Designing a minibinder against EthD from Hirsutella

The starting design is a 90-residue minibinder that lays its first and fourth helices against a largely helical patch of its target, the ethyl tert-butyl ether degradation protein EthD from Hirsutella. All structures and effects on binding described here are computed, not measured.

Target sequence: MPAIVMITYARSPDLQFNHSHYYSTHMPLCNQKWAKYGFQSWDVVEMTEDSPYALMCVMRWTSMEAYQKAMQEEGAEIMADIKNFTNVRPVALKGTVKEQWSAGK

Starting binder sequence: GKLTLEEAYKKYEKKLKALRKEFEENPEAVTVEEAKEMLYKVFDKFLETVDKKVAEEEKKAKILVDYFIDQAEENTNYMIEEVKKAKAAQ

Here is the predicted structure of the unmutated complex.
Amino acid sequence: MPAIVMITYARSPDLQFNHSHYYSTHMPLCNQKWAKYGFQSWDVVEMTEDSPYALMCVMRWTSMEAYQKAMQEEGAEIMADIKNFTNVRPVALKGTVKEQWSAGK
Amino acid sequence: GKLTLEEAYKKYEKKLKALRKEFEENPEAVTVEEAKEMLYKVFDKFLETVDKKVAEEEKKAKILVDYFIDQAEENTNYMIEEVKKAKAAQ
Repeated sequence: MPAIVMITYARSPDLQFNHSHYYSTHMPLCNQKWAKYGFQSWDVVEMTEDSPYALMCVMRWTSMEAYQKAMQEEGAEIMADIKNFTNVRPVALKGTVKEQWSAGK
Repeated sequence: GKLTLEEAYKKYEKKLKALRKEFEENPEAVTVEEAKEMLYKVFDKFLETVDKKVAEEEKKAKILVDYFIDQAEENTNYMIEEVKKAKAAQ
């Protein structure tokens, strides 16, 4: 069953976030490291001001097992890069897709 | 000398990957309890390496240290669950 993993960055007065590095280096590193693990897509979302999160990356995986294996085997460099774009610890919210609808063609 | 946090975690990653391969290739070679002991030993070795061999300057970044440790713990627990599932399917 497909999985969604939402990587969240908490909003705070002292939040530092380098968007250029995130888009040009961090996310391409994820693509490179996780391509063979069922990593399907991501959206980086700038959250509305009423959200407790400033930014969220919504990742889609072929399964929860694929995500866990990717983190187990190719997580080191990705985690080490976090300090290069933010001063907050990301929090991962994870789930399996049970129902889905889309406005298809 | 002194390791970075990433280097310490990569040593743990390699050991975990090797154990996954052993468990997948020889699922009958160990019991669930033996697999847990092997996995906890690898995790405990990572914690020891962070404490004793990672540069103190690296450890001042507590957010990053905690992130690596928590991910290693999550990986270890998930691998234990995978071993349990493989045993139940036999």

The binder's first helix follows the target from Lys69 to Ala80, with salt bridges from binder Lys10 to target Glu77 and from binder Arg20 to target Glu73. On the fourth helix, binder Tyr67, Phe68 and Gln71 gather around target Met79, while binder Asp70 and Glu74 pair with target Arg89 and Lys94, respectively. Each variant is made from the best design so far, called the parent, and is compared with it.

1. Would aspartate in place of the binder's Asn75 be a gain or a loss for predicted binding? A large loss. In the parent, this fourth-helix asparagine rests against target Gln72. The variant cannot be placed reliably on the target, so there are no new contacts to interpret. Aspartate is nearly the same size as asparagine, which suggests that the trouble lies in adding a negative charge or removing the amide's hydrogen-bond donor. The parent stays.

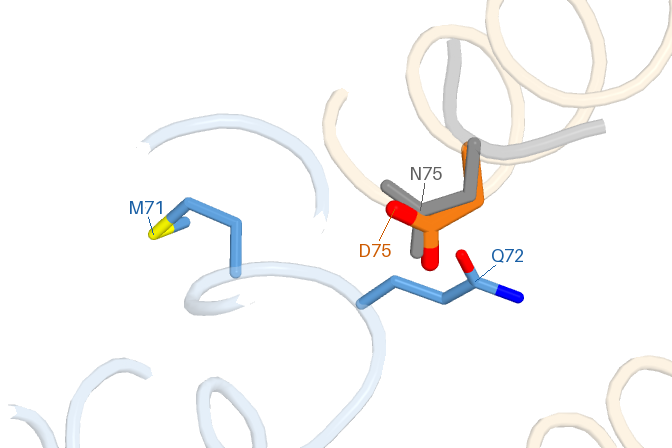
Aspartate in place of binder Asn75, near target Met71 and Gln72, with the old side chain in gray, the new one in orange and the target's residues in blue. In every panel, a dashed line is a polar contact in that particular model; some don't hold up in repeat predictions, and the text doesn't count them.

2. Is modelled binding worse or better with methionine in place of the binder's Asp70? Worse. The aspartate, on the fourth helix, lies against target Arg89 and forms a salt bridge with it, whereas methionine only grazes that arginine. A neutral side chain cannot replace the charge pairing, which is the likely cost. Elsewhere, binder Arg20 gains packing against target Glu73 but also comes near the like charge of target Lys69. Asp70 is kept.

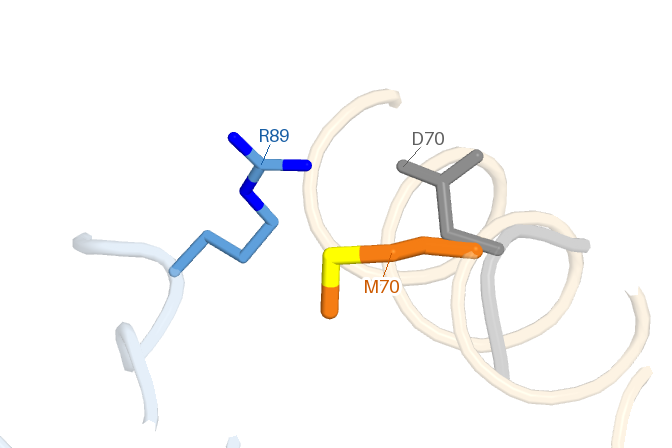
Methionine in place of binder Asp70, beside target Arg89.

3. Should lysine in place of the binder's Arg20 be avoided? In this parent, yes: predicted binding drops sharply. From the first helix, the arginine touches target Lys69, hydrogen-bonds to target Gln72 and forms a salt bridge with target Glu73. With lysine, no dependable bound arrangement emerges. Lysine keeps the charge but has less reach and fewer hydrogen-bond donors, which may matter in these surroundings, though there are no contacts to confirm it. The mutation is set aside.

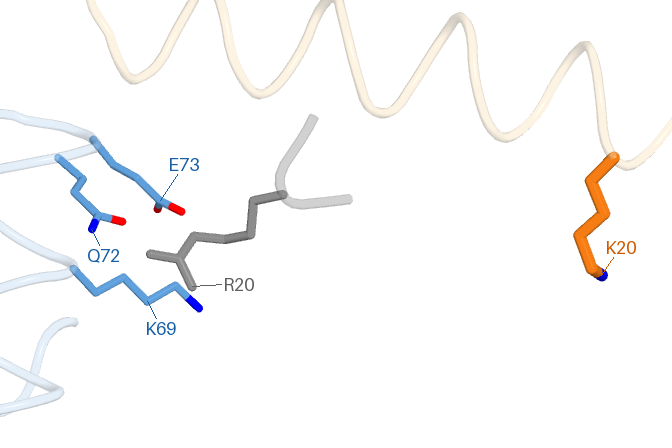
Lysine in place of binder Arg20, overlaid on the parent's pose, with target Lys69, Gln72 and Glu73.

4. Would tyrosine in place of the binder's Lys17 be a gain or a loss for computed binding? A loss, and a large one. The first-helix lysine lies against target Glu73, where a flexible, positive side chain is a natural neighbor. The variant's position on the target is too uncertain to read. A bulky, rigid aromatic ring may be hard to fit at this spot, but that is an inference. The starting design remains the parent.

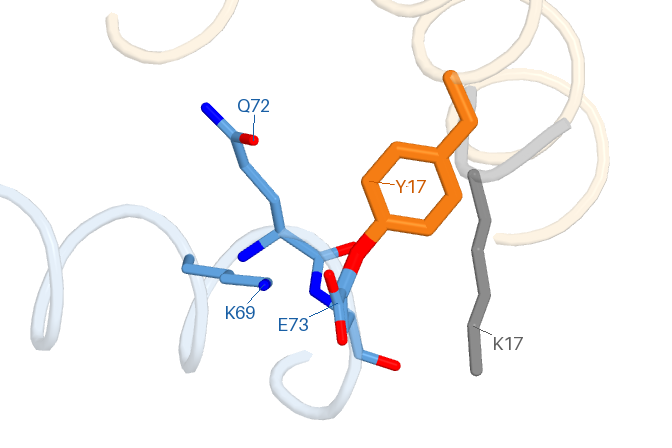
Tyrosine in place of binder Lys17, with target Lys69, Gln72 and Glu73.

5. Is binding predicted to be worse or better with leucine in place of the binder's Tyr67? Better. The tyrosine, on the fourth helix, touches target Met79, Ile82, Arg89 and Pro90, while leucine in this variant keeps only Arg89. Binder Phe68 picks up target Ala76, and binder Tyr78 loses target Glu65. The contacts alone do not explain the gain, although a smaller hydrophobic side chain that favors helices may let the binder settle more comfortably. This variant becomes the parent.

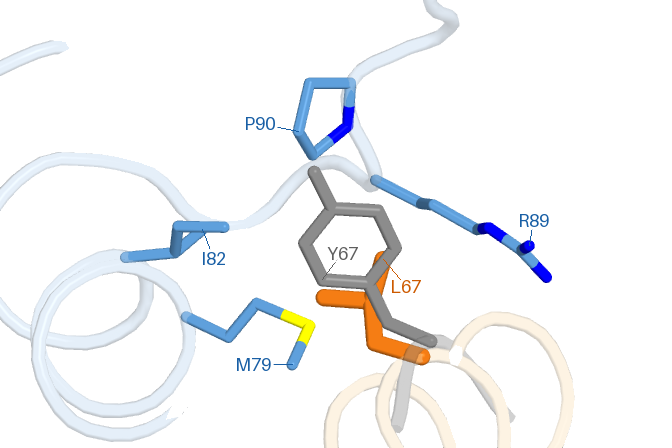
Leucine in place of binder Tyr67, among target Met79, Ile82, Arg89 and Pro90.

6. Should tryptophan in place of the binder's Ile63 be avoided? No, it boosts predicted binding. Isoleucine at this fourth-helix position reaches only target Arg89. Tryptophan spreads across target Ile82, Lys83, Asn87, Val88 and Arg89, and hydrogen-bonds to the backbone of Asn87. Its broad ring and ring NH probably suit a site that offers both surface to cover and a backbone oxygen to satisfy. Binder Glu74 also regains a hydrogen bond to target Gln68 that was present at the start. Trp63 is carried forward with Leu67.

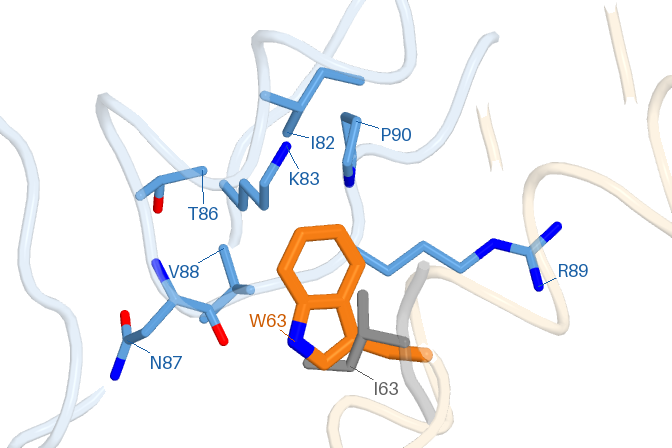
Tryptophan in place of binder Ile63, with target Ile82, Lys83 and the stretch from Thr86 to Pro90.

7. Would glutamate in place of the binder's Lys62 be a gain or a loss for modelled binding? Neither one. Although this position is next to Trp63 on the binder's fourth helix, neither side chain makes lasting contact with the target. That probably explains why even a reversal of charge matters so little. The parent keeps its lysine.

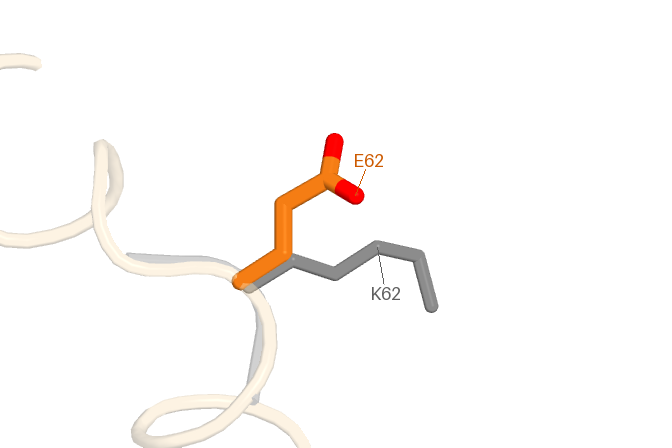
Glutamate in place of binder Lys62, with no target residue near enough to be drawn.

8. Is computed binding worse or better with histidine in place of the binder's Glu82? Neither; it is about the same. This position lies far along the fourth helix, and neither residue engages the target consistently. Binder Trp63 loses its touch on target Lys83, and binder Glu74 its hydrogen bond to target Gln68, which suggests that these contacts are dispensable. The mutation is not adopted.

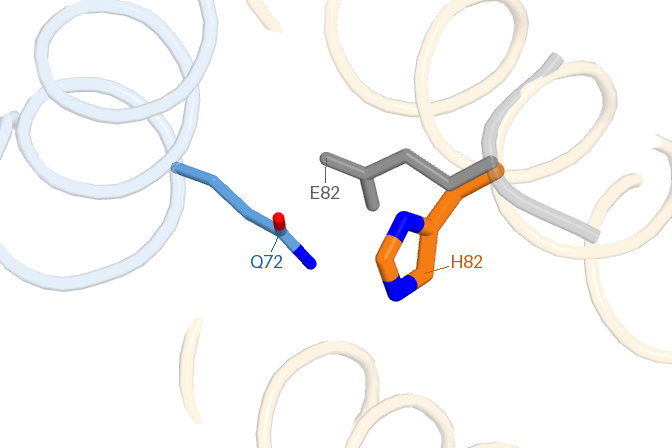
Histidine in place of binder Glu82, with target Gln72.

9. Should a binder with isoleucine in place of Lys17, glutamate in place of Gln71 and aspartate in place of Glu82 be avoided? Not necessarily; the set is predicted to be neutral. Binder Ile17 still rests on target Glu73, binder Glu71 still lies against target Met71 and Met79, and binder Asp82 just brushes target Gln72. Binder Asn75 gains packing on target Met71 and hydrogen bonds to target Met71 and Gln72, while the contacts lost in the previous variant lapse again. Preserved packing may explain the tie, though opposing effects could also cancel. The parent is unchanged.

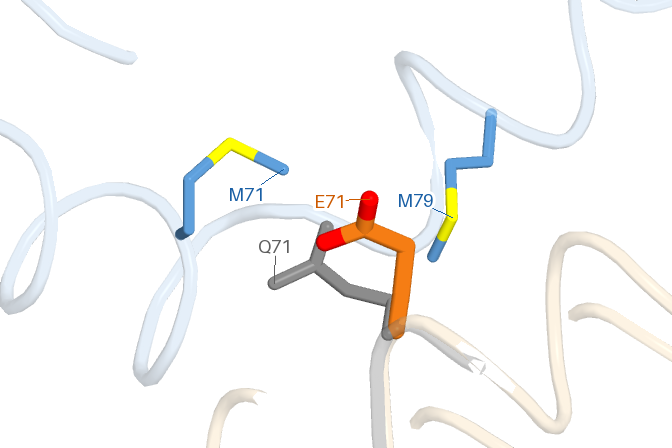
Glutamate in place of binder Gln71, beside target Met71 and Met79.

10. Would valine in place of the binder's Glu13 be a gain or a loss for predicted binding? Neither one. In the parent, this first-helix glutamate touches target Glu73 and hydrogen-bonds to the backbone of target Gly75 and Ala76. Valine keeps the packing, but its side chain cannot make those bonds, so they seem to add little overall, perhaps because water serves the backbone equally well. Binder Glu74 also gains packing against target Gln68. Glu13 stays.

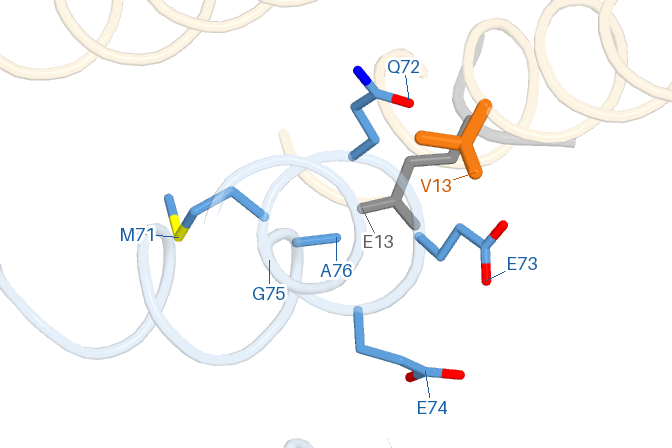
Valine in place of binder Glu13, along the target from Met71 to Ala76.

11. Is the binder expected to hold worse or better with leucine in place of Glu13, arginine in place of Lys17 and valine in place of Leu67? Neither; there is little change. Binder Leu13 leans on target Gln72 and gives up the glutamate's contacts. Binder Arg17 forms a salt bridge with target Glu73 and a hydrogen bond to its backbone, where lysine simply rested against it. Binder Val67 touches target Met79 and Arg89, as leucine does in the current parent. The contacts with target Lys83 and Gln68 made by binder Trp63 and Glu74 drop out again, so gains and losses may balance. None of these mutations is kept.

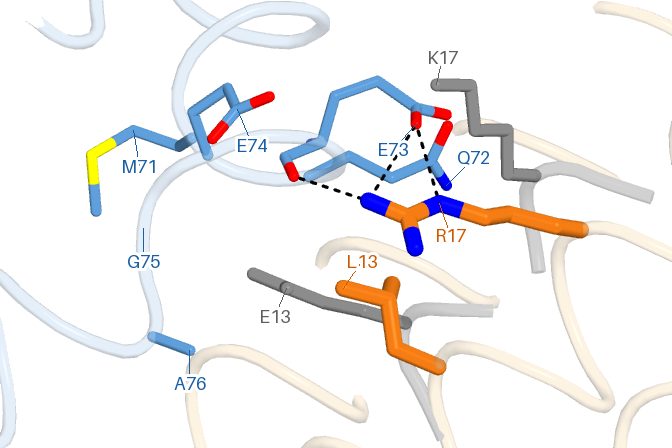
Leucine in place of binder Glu13 and arginine in place of binder Lys17, with target Met71 through Ala76.

12. Should a binder with phenylalanine in place of Leu16, lysine in place of Arg20 and asparagine in place of Ala61 be avoided? No, together they improve modelled binding. On the binder's first helix, Phe16 lies against target Gln72 as leucine did, and Lys20 retains arginine's hydrogen bond to target Gln72 and salt bridge with target Glu73. Binder Asn61, in a loop, grazes target Lys83, where alanine had no lasting contact. Binder Lys17 gains a salt bridge with target Glu73 and a hydrogen bond to its backbone, while binder Glu13 loses its bonds to the target backbone and binder Glu6 leaves target Ala76. Broader cover of target Gln72 or better pairing with target Glu73 could be responsible, but no single mutation can take the credit. Lysine at position 20 was very damaging alone in the starting design, so its effect appears to depend on its surroundings. All three mutations enter the new parent.

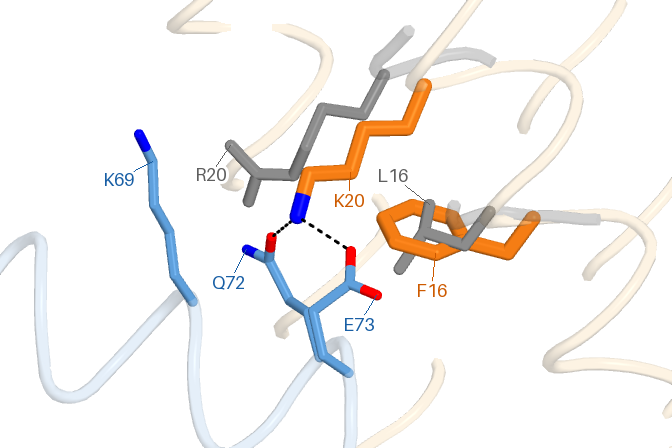
Lysine in place of binder Arg20 and phenylalanine in place of binder Leu16, with target Lys69, Gln72 and Glu73.

13. Would glutamine in place of the binder's Asn61 be a gain or a loss for computed binding? Neither one. Glutamine carries the same amide on a slightly longer arm, yet it too only skims target Lys83. This loop position seems too peripheral for the added reach to count, and Asn61 remains.

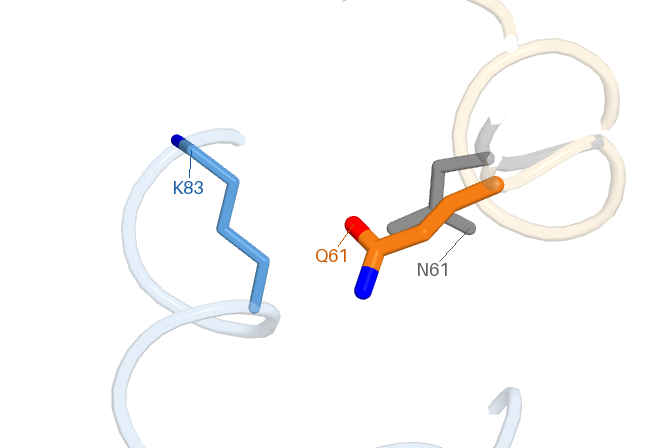
Glutamine in place of binder Asn61, near target Lys83.

14. Is predicted binding worse or better with valine in place of the binder's Leu67? Neither; it is essentially unchanged. Tested alone this time, valine meets target Met79 and Arg89 just as leucine does. The site appears to accept either compact aliphatic side chain, with no need for the original aromatic ring. The parent keeps leucine.

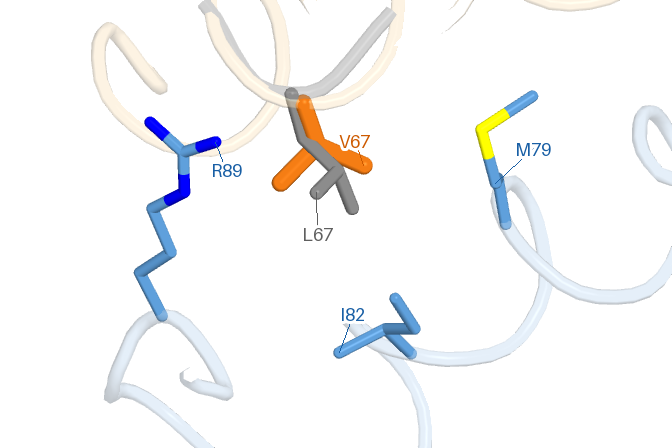
Valine in place of binder Leu67, with target Met79, Ile82 and Arg89.

15. Should histidine in place of the binder's Glu13 be avoided? Not necessarily; its computed effect is neutral. In this parent, the glutamate only brushes the target from Gln72 to Ala76. Histidine hydrogen-bonds to the backbone of target Gln72 and rests on target Glu73. However, binder Lys17, Lys20 and Glu74 lose their hydrogen bonds to target Glu73, Gln72 and Gln68, respectively. The result looks like an even trade, and the mutation is left behind.

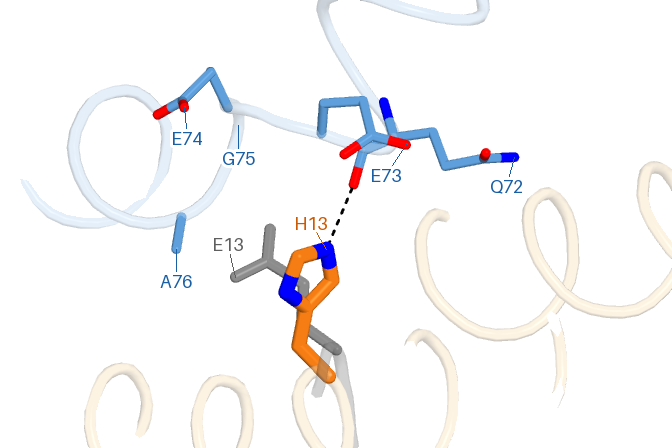
Histidine in place of binder Glu13, along the target from Gln72 to Ala76.

16. Would glutamine in place of the binder's Glu6 be a gain or a loss for expected binding? Neither one. Early in the first helix, the glutamate touches target Ala80 and Glu77, bringing negative charges close together. Glutamine removes that repulsion but keeps only the contact with target Ala80. Either the repulsion is mild, or its relief may be offset by the lost packing. The parent stands.

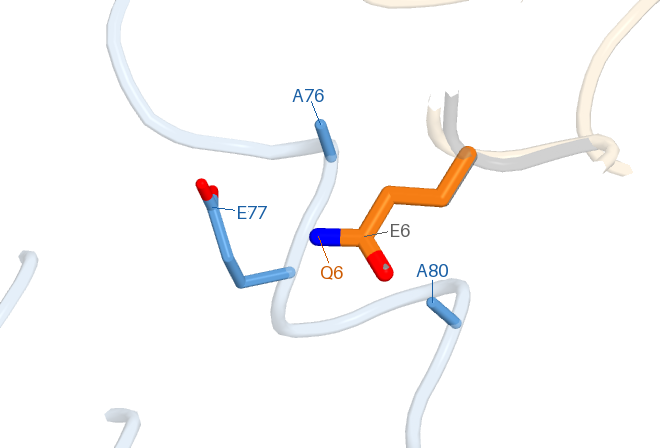
Glutamine in place of binder Glu6, with target Ala76, Glu77 and Ala80.

17. Is modelled binding worse or better with lysine in place of the binder's Tyr9? Worse. The first-helix tyrosine covers target Ala76 and Met79, while lysine reaches only Ala76. Neighboring binder Lys10 loses its packing on target Ala76 and its salt bridge with target Glu77, and binder Lys17 loses its hydrogen bond to the backbone of target Glu73. New contacts from binder Glu6 and Glu13 to target Ala76 do not make up the difference. A slender, charged side chain is probably a poor substitute for a ring on this nonpolar patch. Tyr9 is retained.

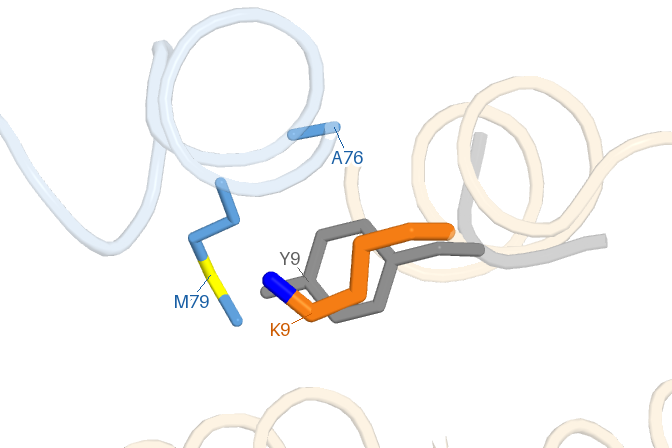
Lysine in place of binder Tyr9, beside target Ala76 and Met79.

18. Should a binder with glycine in place of Lys10, aspartate in place of Glu74 and proline in place of Tyr78 be avoided? Yes, predicted binding drops. Binder Gly10 gives up the packing on target Ala76 and the salt bridge with target Glu77. Binder Asp74, shorter than glutamate, loses the hydrogen bond to target Gln68 and the salt bridge with target Lys94. Binder Pro78 scarcely reaches target Gln68, on which tyrosine rested, and binder Glu6 no longer lies against target Glu77. Glycine and proline also tend to destabilize helices, so any of the mutations could contribute. None is carried forward.

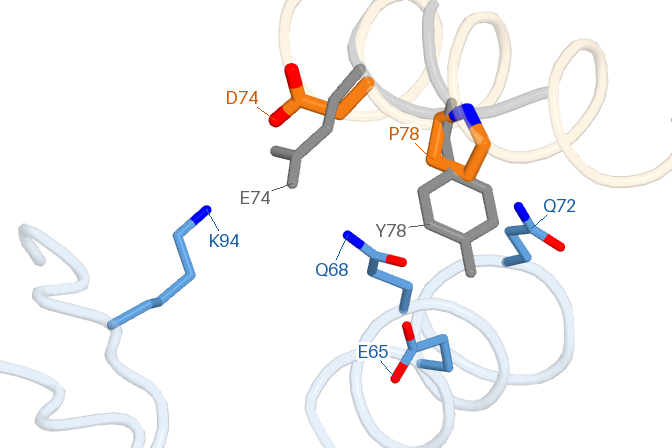
Proline in place of binder Tyr78 and aspartate in place of binder Glu74, with target Glu65, Gln68, Gln72 and Lys94.

The best design overall is variant 12. It has phenylalanine in place of Leu16, lysine in place of Arg20, asparagine in place of Ala61, tryptophan in place of Ile63 and leucine in place of Tyr67. It is predicted to bind far better than the starting design, and its interface is modelled with confidence.

Final binder sequence: GKLTLEEAYKKYEKKFKALKKEFEENPEAVTVEEAKEMLYKVFDKFLETVDKKVAEEEKKNKWLVDLFIDQAEENTNYMIEEVKKAKAAQ

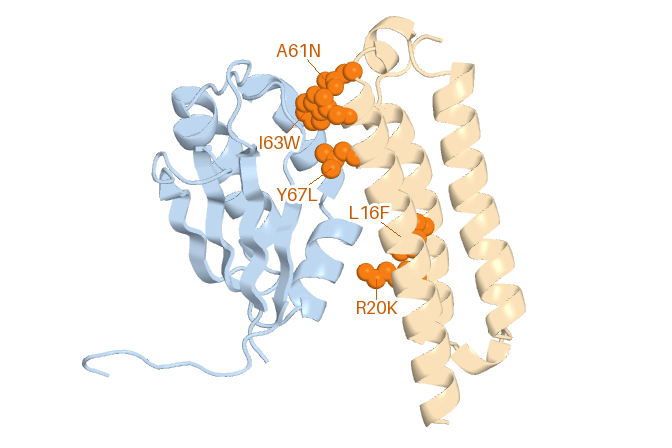
The whole final complex, with the target in pale blue, the binder in pale orange and the side chains that differ from the start as orange spheres.

The predictions favor a binder that covers the target's surface from Ala76 and Met79 across to Ile82 and Arg89 with well-sized, largely nonpolar side chains. The clearest gains come from tryptophan at binder position 63, which also bonds to the backbone of target Asn87, and from a compact aliphatic residue at 67, where leucine and valine serve about equally. Binder Tyr9 is worth keeping against target Ala76 and Met79. Binder Leu64 and Phe68 add packing nearby, though neither is tested by mutation.

Around that patch, the predictions favor complementary charges: binder Lys10 facing target Glu77, binder Lys17 and Lys20 facing target Glu73, binder Asp70 facing target Arg89, and binder Glu74 facing target Lys94. Binder Phe16 and Asn75 lie against target Gln72, although Phe16 and Lys20 are supported only as a set with Asn61. Binder positions 6, 13, 61, 62 and 82 tolerate the single substitutions tried without benefiting from them.

The predictions argue against aspartate at binder position 75, tyrosine at 17, methionine at 70 and lysine at 9, and against lysine at 20 as a lone change to the starting design. They also disfavor the combination of glycine at 10, aspartate at 74 and proline at 78, which removes salt bridges and puts poor helix formers into the helices that meet the target.